Nanobody edits against aminoglycoside N(6')-acetyltransferase type 1

The target is aminoglycoside N(6')-acetyltransferase type 1: MLFILPLQPSNIQVVASLAVQLWPDTSLDEMLSHYQEVLELGEGTCFLAYKEGQPIGFIELSIRNDYVEGADELPVAYIEGLYIDSDYRQKGLGQMLITRAEQWAVQQGFRQLCSDVEMENQLSILFHEKAGFTEAARIVCFVKNLD

The starting nanobody, numbered sequentially rather than by an antibody scheme: QVQLVESGGGLVQAGDSLRLSCAASGRTFRRSADGWFRQALGKEREFVAVIRRRSGSAYYTDSVKGRFTISRDNAKNTVYLQMNSLKPEDTAVYYCARINHFSPKGVRKPEGYNYWGQGTQVTVSS

In silico complex, binder last:
């Protein structure tokens, strides 16, 4: 059985464990603290996907108040991360989490939902396009060391 | 705009303590965070610590855990890095940095930060 739960005090440990897999340079303690703060400050939320009682993915949402490429107005709803366990990918679960995120964004009064992807991540770019996102921009950054 | 100015660097001996300060001015966002990076000669800028503005939650790179403490004085708009039990390996230019919107993605990478100070030199002799 597949179901989605919002972030709440009882599932902070679950979302933190999934988040460390999405962002492997983070630690469990850091993610526990991060999601505790999300709950306490009300700055956003998460939705967790479960199958057969096992947590298999999540989406993290926030409200951004600073410039976002493609946003017509601020603040704007923003996807901070999306993770699906590799055994459950390409089975529509990513789209289910996106649909729940859209519902949240509309309930919060937002007219847009924004996101970003690393340019080398072609699978995520394709996923966003299929999910109905329009690419707003790409950026090429230059640096010159003067030492 | 935001300006960050570091101070408190210097030459110390191994085992000594040193406290860095970063005075900030300008616009601040609710979900912002302030951090410290360091760059040793010939190396890339590496993450040291970050503190969330609202909650005060702090995160550290492994090599400084238990020795360094990041803190914030919101009234003075100043961030501190207390560095205890300094080692020669801690020798570097230390940079203060600010991220306008904290996200777990990229908080440990220089590219995730919007504003930077000019840096302050810390040298730890053996």
């Amino acid at each position: 059985m597949l179901f989605i739960l919002p972030l709440q005090p009882s599932n902070i440990q679950v979302v933190a464990s999934l988040a460390v897999q999405l962002w492997p340079d983070t630690s469990l303690d850091e993610m526990l603290s991060h999601y505790q703060e999300v709950l306490e400050l009300g700055e956003g939320t998460c939705f967790l996907a479960y199958k057969e009682g096992q947590p298999i993915g999540f989406i993290e949402l926030s409200i951004r108040n600073d410039y976002v490429e493609g946003a017509d107005e601020l603040p704007v709803a923003y996807i901070e991360g999306l993770y699906i366990d590799s055994d459950y990918r390409q089975k529509g679960l990513g789209q289910m989490l996106i649909t729940r995120a859209e519902q949240w964004a509309v309930q919060q009064g937002f007219r847009q939902l924004c996101s970003d992807v690393e340019m080398e991540n072609q699978l995520s770019i394709l996923f966003h396009e299929k999910a109905g996102f329009t690419e707003a921009a790409r950026i090429v950054c230059f640096v010159k060391n003067l030492d | 705009q935001v300006q960050l100015v570091e101070s408190g660097g210097g030459l110390v001996q191994a085992g000594d303590s040193l406290r860095l300060s970063c005075a900030a001015s300008g616009r601040t966002f609710r979900r912002s965070a302030d951090g410290w990076f360091r760059q040793a000669l010939g190396k890339e800028r590496e993450f040291v610590a970050v503190i969330r503005r609202r909650s005060g939650s702090a995160y550290y790179t492994d090599s400084v855990k238990g020795r360094f403490t990041i803190s914030r004085d919101n009234a003075k708009n100043t961030v501190y890095l207390q560095m205890n039990s300094l080692k020669p390996e801690d020798t570097a230019v230390y940079y203060c940095a600010r991220i306008n919107h904290f996200s777990p993605k990229g908080v440990r990478k220089p590219e995730g930060y919007n504003y930077w100070g000019q840096g302050t030199q810390v040298t730890v002799s053996s």

Nothing here is measured in a laboratory; all structures and changes in binding are computed predictions.

1. Q: What does R108F, in the binder's CDR3, do to the starting design? A: Predicted affinity decreases sharply. Binder R108 forms a salt bridge with target E30 and lies against target D25, hydrogen bonding to its backbone. Phenylalanine offers neither a charge nor a side-chain donor, and the mutant cannot be placed reliably on the target. In this setting, nothing seems to make up for the lost polar contacts. The starting design remains the incumbent, the best design so far.

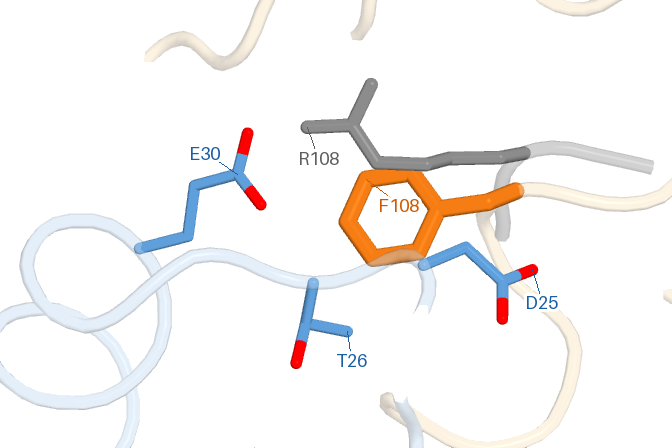
R108F is shown with the old side chain in gray, the new one in orange, and target D25, T26 and E30 in blue. Throughout, dashed lines are the polar contacts of just the one model drawn; some don't hold up in repeat predictions, and the text doesn't count them.

2. Q: How does K105Y, in the same loop, compare with the incumbent? A: It ranks far lower and is dropped. Binder K105 rests on target W23 and pairs with the negative charge of target D116. Lysine suits such a spot, with a hydrocarbon stem for the ring and a positive tip for the acid. The mutant has no dependable pose, so the lost charge and the bulk of tyrosine are only plausible causes.

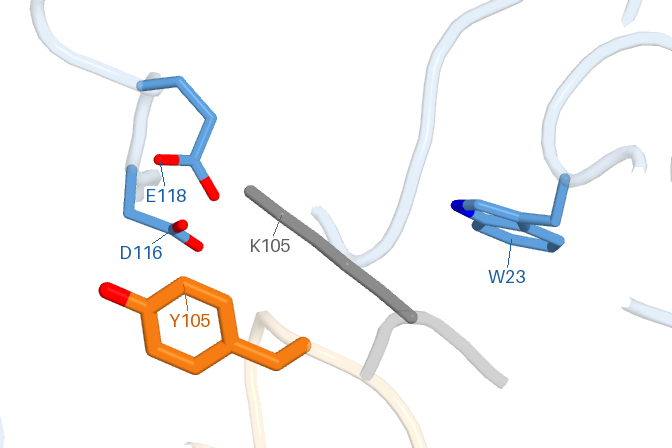
The K105Y mutant is laid onto the earlier design's pose beside target W23, D116 and E118.

3. Q: What follows from R54A in CDR2? A: Computed binding goes up substantially. Binder R54 only grazes target E37 and L41, whereas alanine settles against L41, a hydrophobic residue in a helix. Binder R52 stops packing against target E37. A methyl group probably fits beside the leucine more easily than a long, charged side chain that contributes little. The R54A mutant becomes the incumbent.

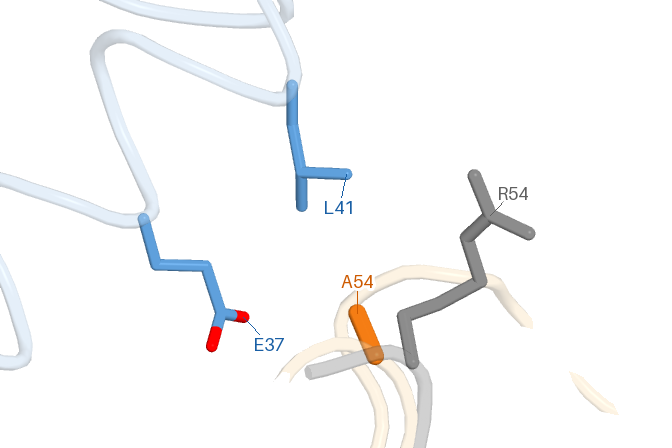
R54A is shown with target E37 and L41.

4. Q: How does the neighboring edit S55Y fare? A: It is expected to hurt badly. Binder S55 sits against target E37 and hydrogen bonds to it. Tyrosine also has a hydroxyl, but carries it much farther from the backbone, on a rigid ring. No convincing bound arrangement emerges, which suggests that this close approach to the helix has too little room for it. Serine stays.

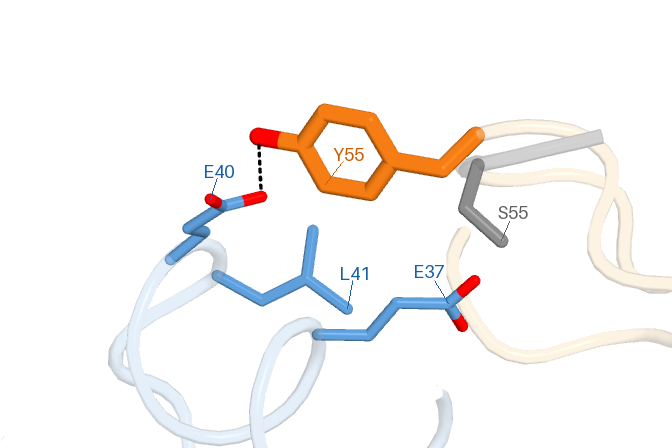
S55Y appears beside target E37, E40 and L41.

5. Q: What is the effect of Y115K, at the end of CDR3? A: Predicted affinity is essentially unchanged. Neither tyrosine nor lysine keeps a consistent contact with the target here, so the added positive charge apparently finds no partner. Binder A54 picks up packing against target E37, with no evident benefit. The incumbent keeps Y115.

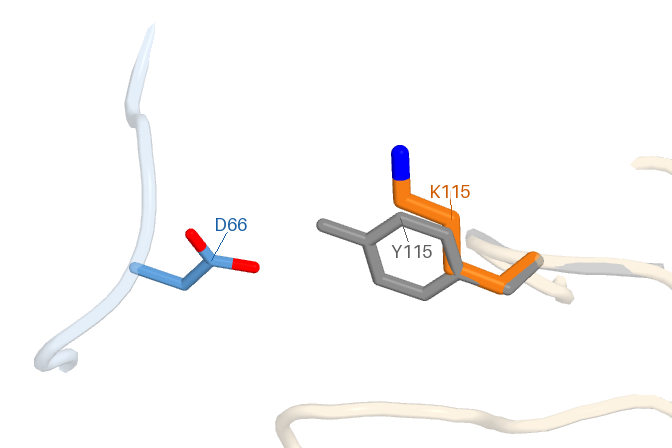
Y115K is drawn with target D66.

6. Q: Where does S57R, in CDR2, rank against the incumbent? A: It ranks lower. Binder S57 hardly reaches target S33, while arginine both touches it and hydrogen bonds to it, and binder R52 and S55 gain contacts with target E37. However, the hydrogen bonds from binder R52 to target H34 and from binder S103 to target E80 disappear. The longer side chain may win its local contact by unsettling others, and it is not kept.

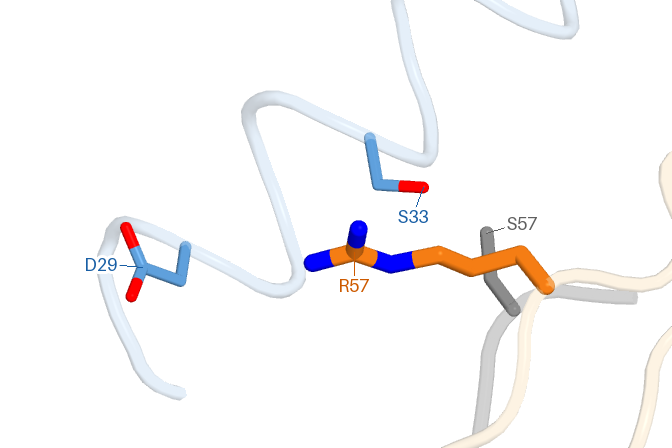
S57R is shown alongside target D29 and S33.

7. Q: What happens with Y59N + P104N + K105L, spanning CDR2 and CDR3? A: Computed binding goes down steeply. In the incumbent, binder Y59 leans on target E30, binder P104 nestles among target W23, M31 and H34, and binder K105 touches target W23 while forming a salt bridge with target D116. The edits remove an aromatic ring, put a polar amide on a largely nonpolar patch and delete a charge. The mutant has no trustworthy pose, and no single edit can be blamed. All are discarded.

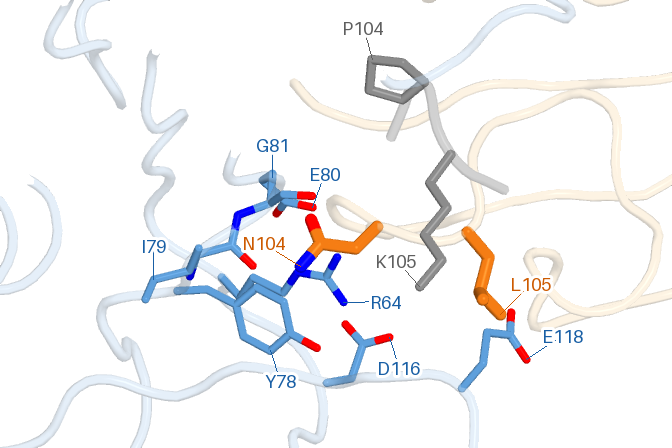
P104N and K105L are shown with the mutant laid onto the earlier design's pose, near target R64, Y78, I79, E80, G81, D116 and E118.

8. Q: What does R108K do in CDR3? A: Predicted affinity increases. In the incumbent, binder R108 holds only its salt bridge with target E30. Lysine keeps that bridge and recovers the hydrogen bond to the backbone of target D25 seen in the starting design. Binder Y59 also gains a hydrogen bond to the backbone of target E30. The compact charged tip of lysine may be easier to position between these partners. The incumbent now carries R54A + R108K.

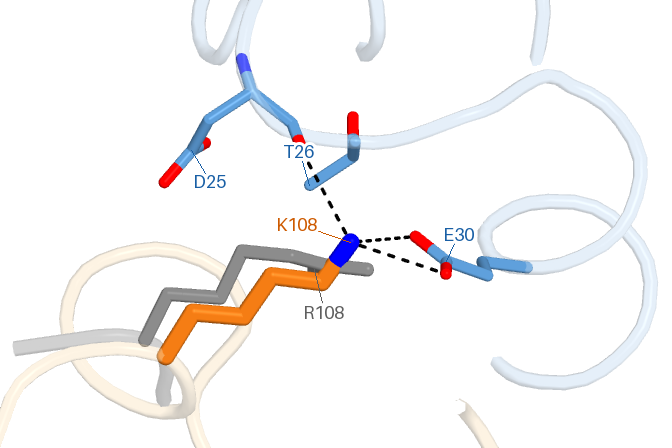
R108K appears with target D25, T26 and E30.

9. Q: How does R30W + P104H + K109Y, spanning CDR1 and CDR3, compare? A: This mutant ranks far lower. It gives up the salt bridge from binder R30 to target E43 and puts a larger, more polar ring where binder P104 meets target W23, M31 and H34. Binder K109 only brushes target D25, so it has less to lose. Without a credible model of the complex or separate tests of these edits, their shares are unclear. The incumbent stands.

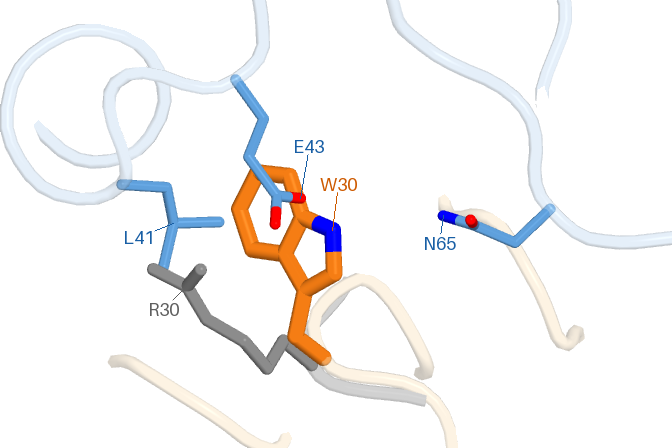
R30W is shown with the mutant laid onto the earlier design's pose, beside target L41, E43 and N65.

10. Q: What does K108F do to the current incumbent? A: It is expected to hurt severely. Binder K108 supplies the salt bridge to target E30 and the hydrogen bond to the backbone of target D25, and a phenyl ring can replace neither. As with mutant 1, no reliable placement is found. With the rest of the binder as it stands, those polar contacts appear important, and lysine is retained.

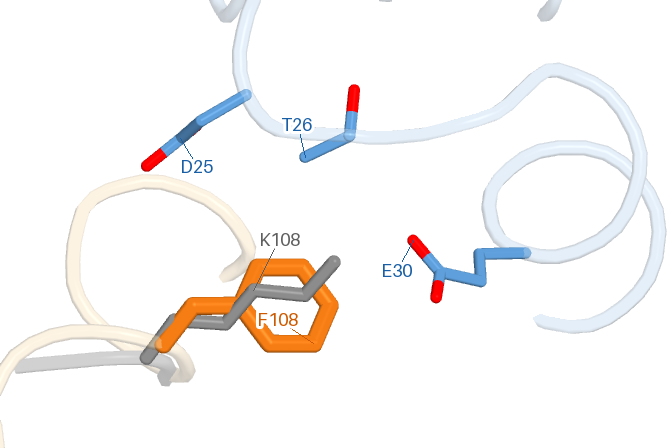
K108F is drawn beside target D25, T26 and E30.

11. Q: What comes of Y59E in CDR2? A: Predicted affinity decreases greatly. Binder Y59 lies against target E30 and hydrogen bonds to its backbone. Glutamate still touches that residue, but loses the hydrogen bond and brings one negative charge close to another. Repulsion is a likely contributor, and new packing of binder R52 on target H34 does not compensate. Tyrosine stays.

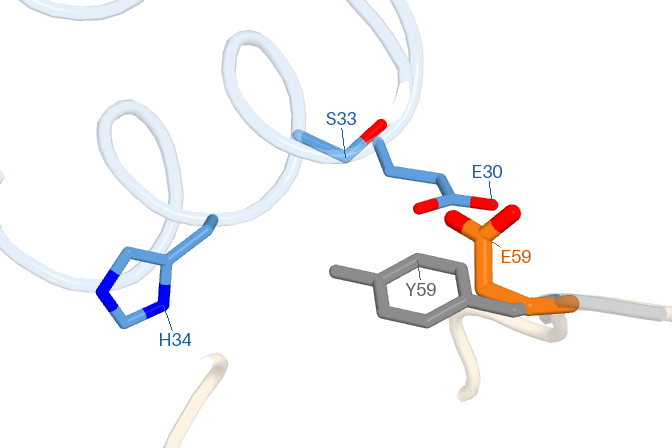
Y59E is shown with target E30, S33 and H34.

12. Q: How does P104I, in CDR3, fare on its own? A: Computed binding goes down by a wide margin. Binder P104 fits against target W23, M31 and H34, while the isoleucine mutant finds no settled pose. Since isoleucine is also nonpolar, hydrophobicity alone seems insufficient. Proline's compact ring, or its restraint of the loop backbone, may be what matters. That reading also fits mutants 7 and 9, although they carry other edits. Proline is kept.

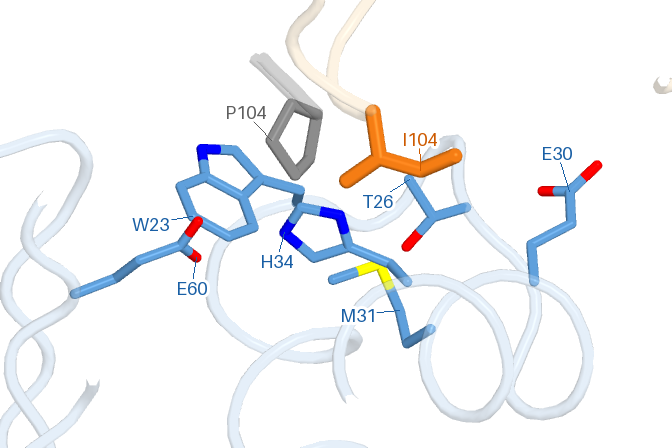
P104I appears among target W23, T26, E30, M31, H34 and E60.

13. Q: What happens with R52Y + I99V + K108F, spanning CDR2 and CDR3? A: The combination is expected to help. Binder R52 has a hydrogen bond to target H34 and a salt bridge with target E37; tyrosine instead lies along target S33 and E37 and hydrogen bonds to S33. Binder F108 trades the lysine's contacts for packing on target D29, E30 and S33, and its own backbone hydrogen bonds to target E30. Binder position 99 makes no lasting contact either way. Elsewhere, binder R30 gains contact with target L41 and binder S55 with target E37 and E40, while binder F29 leaves target D66 and binder Y59 leaves target E30. Because K108F alone ranks far lower, its companions presumably allow a different seating that accommodates the ring, but no one edit can take the credit. All three join R54A in the new incumbent.

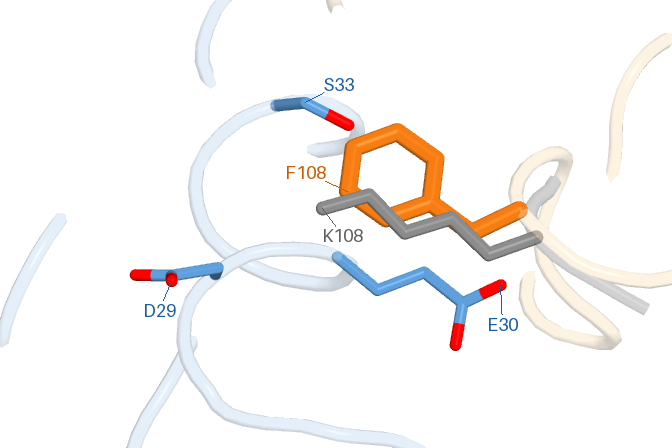
K108F is shown with the old binder laid onto the new pose, beside target D29, E30 and S33.

14. Q: What is the effect of Y52F in CDR2? A: The mutant ranks lower. The edit removes only a hydroxyl: the ring still rests on target E37, but both the hydrogen bond and the packing with target S33 vanish. Binder Y59 also loses a hydrogen bond to target Q36, and binder F108 no longer touches target D29. The hydroxyl seems to help align the binder along the helix, and the incumbent keeps it.

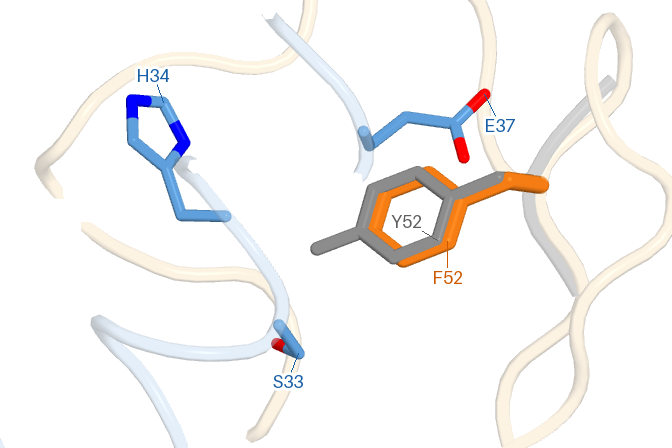
Y52F is drawn with target S33, H34 and E37.

15. Q: What does H101R do in CDR3? A: Predicted affinity decreases. Binder H101 hydrogen bonds to target S62, R64 and E80 and lies against R64. Arginine keeps the packing, but loses those bonds and places its positive charge near that of target R64. Binder F29, R31 and A54 also lose contacts with target N65, E60 and L41, respectively. Histidine, which is often neutral and can both donate and accept hydrogen bonds, probably suits this mixed-charge site better. It is retained.

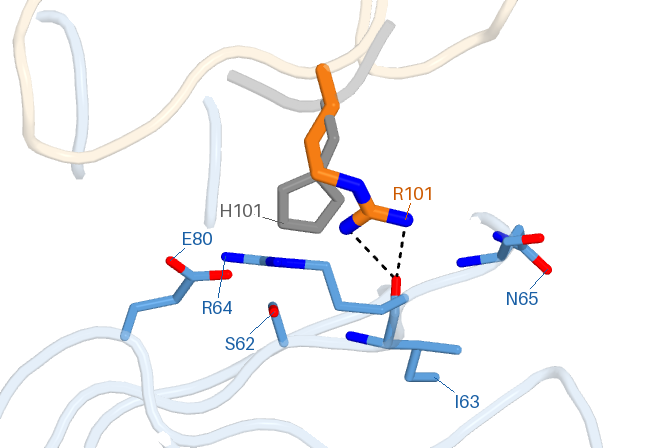
H101R appears beside target S62, I63, R64, N65 and E80.

16. Q: How does Y52S, in CDR2, compare with the incumbent? A: Computed binding goes down sharply. Binder Y52 spans target S33 and E37 and hydrogen bonds to S33, whereas the serine mutant cannot be positioned with any certainty. Serine has a hydroxyl but probably lacks the reach and surface that tyrosine, phenylalanine and arginine all offer here. The edit is dropped.

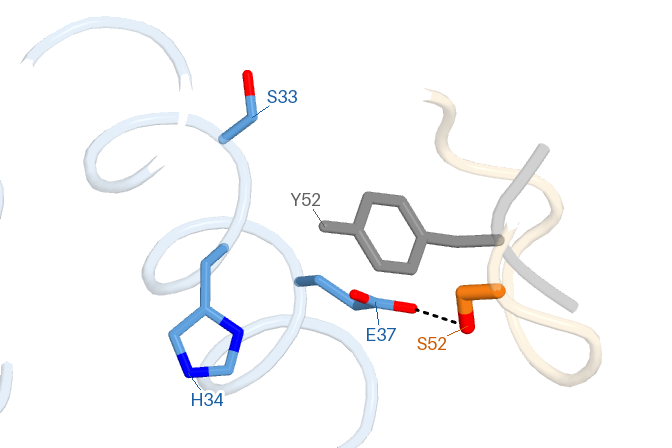
Y52S is shown alongside target S33, H34 and E37.

The best design overall is mutant 13, which carries R52Y + R54A + I99V + R108F relative to the start. It ranks far higher than the starting design, and its interface is predicted with confidence.

Its sequence is: QVQLVESGGGLVQAGDSLRLSCAASGRTFRRSADGWFRQALGKEREFVAVIYRASGSAYYTDSVKGRFTISRDNAKNTVYLQMNSLKPEDTAVYYCARVNHFSPKGVFKPEGYNYWGQGTQVTVSS

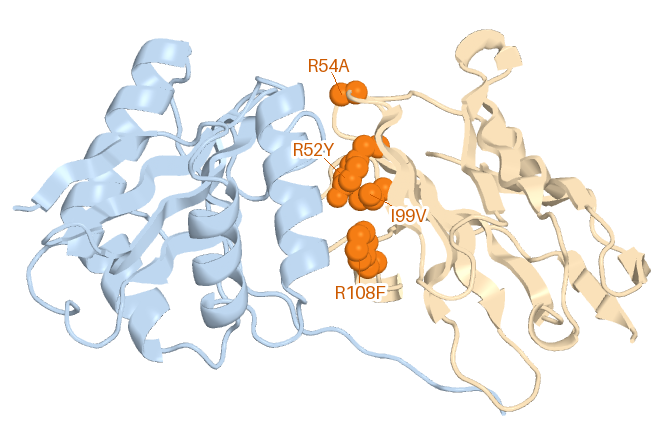
The whole final complex is shown with the target in pale blue, the binder in pale orange, and the side chains changed by R52Y + R54A + I99V + R108F as orange spheres.

What does this target want from a binder? Along the target helix from D29 to L41, the predictions favor close packing supported by hydrogen bonds. In CDR2, that means tyrosine at 52 for both ring and hydroxyl, a small alanine at 54 against target L41, serine at 55 beside target E37, and tyrosine at 59. Binder position 108 depends on its surroundings: lysine is favored in the earlier setting, and phenylalanine only in the company of R52Y + I99V.

In CDR3, the predictions also favor histidine at 101 for target S62, R64 and E80, and proline at 104 against target W23 and H34. The final model adds packing by binder F102 on target H34, E37 and V38, and salt bridges from binder R30, R31 and K109 to target E43, E60 and E30, respectively, though none of these is tested alone.

The changes to avoid, by prediction, are an acid near target E30, an arginine near target R64, a bulky ring at binder 55, arginine at 57, a short side chain at 52 and replacement of P104. Tyrosine at binder 105 is also disfavored in the starting design, although K105 is not among the final contacts.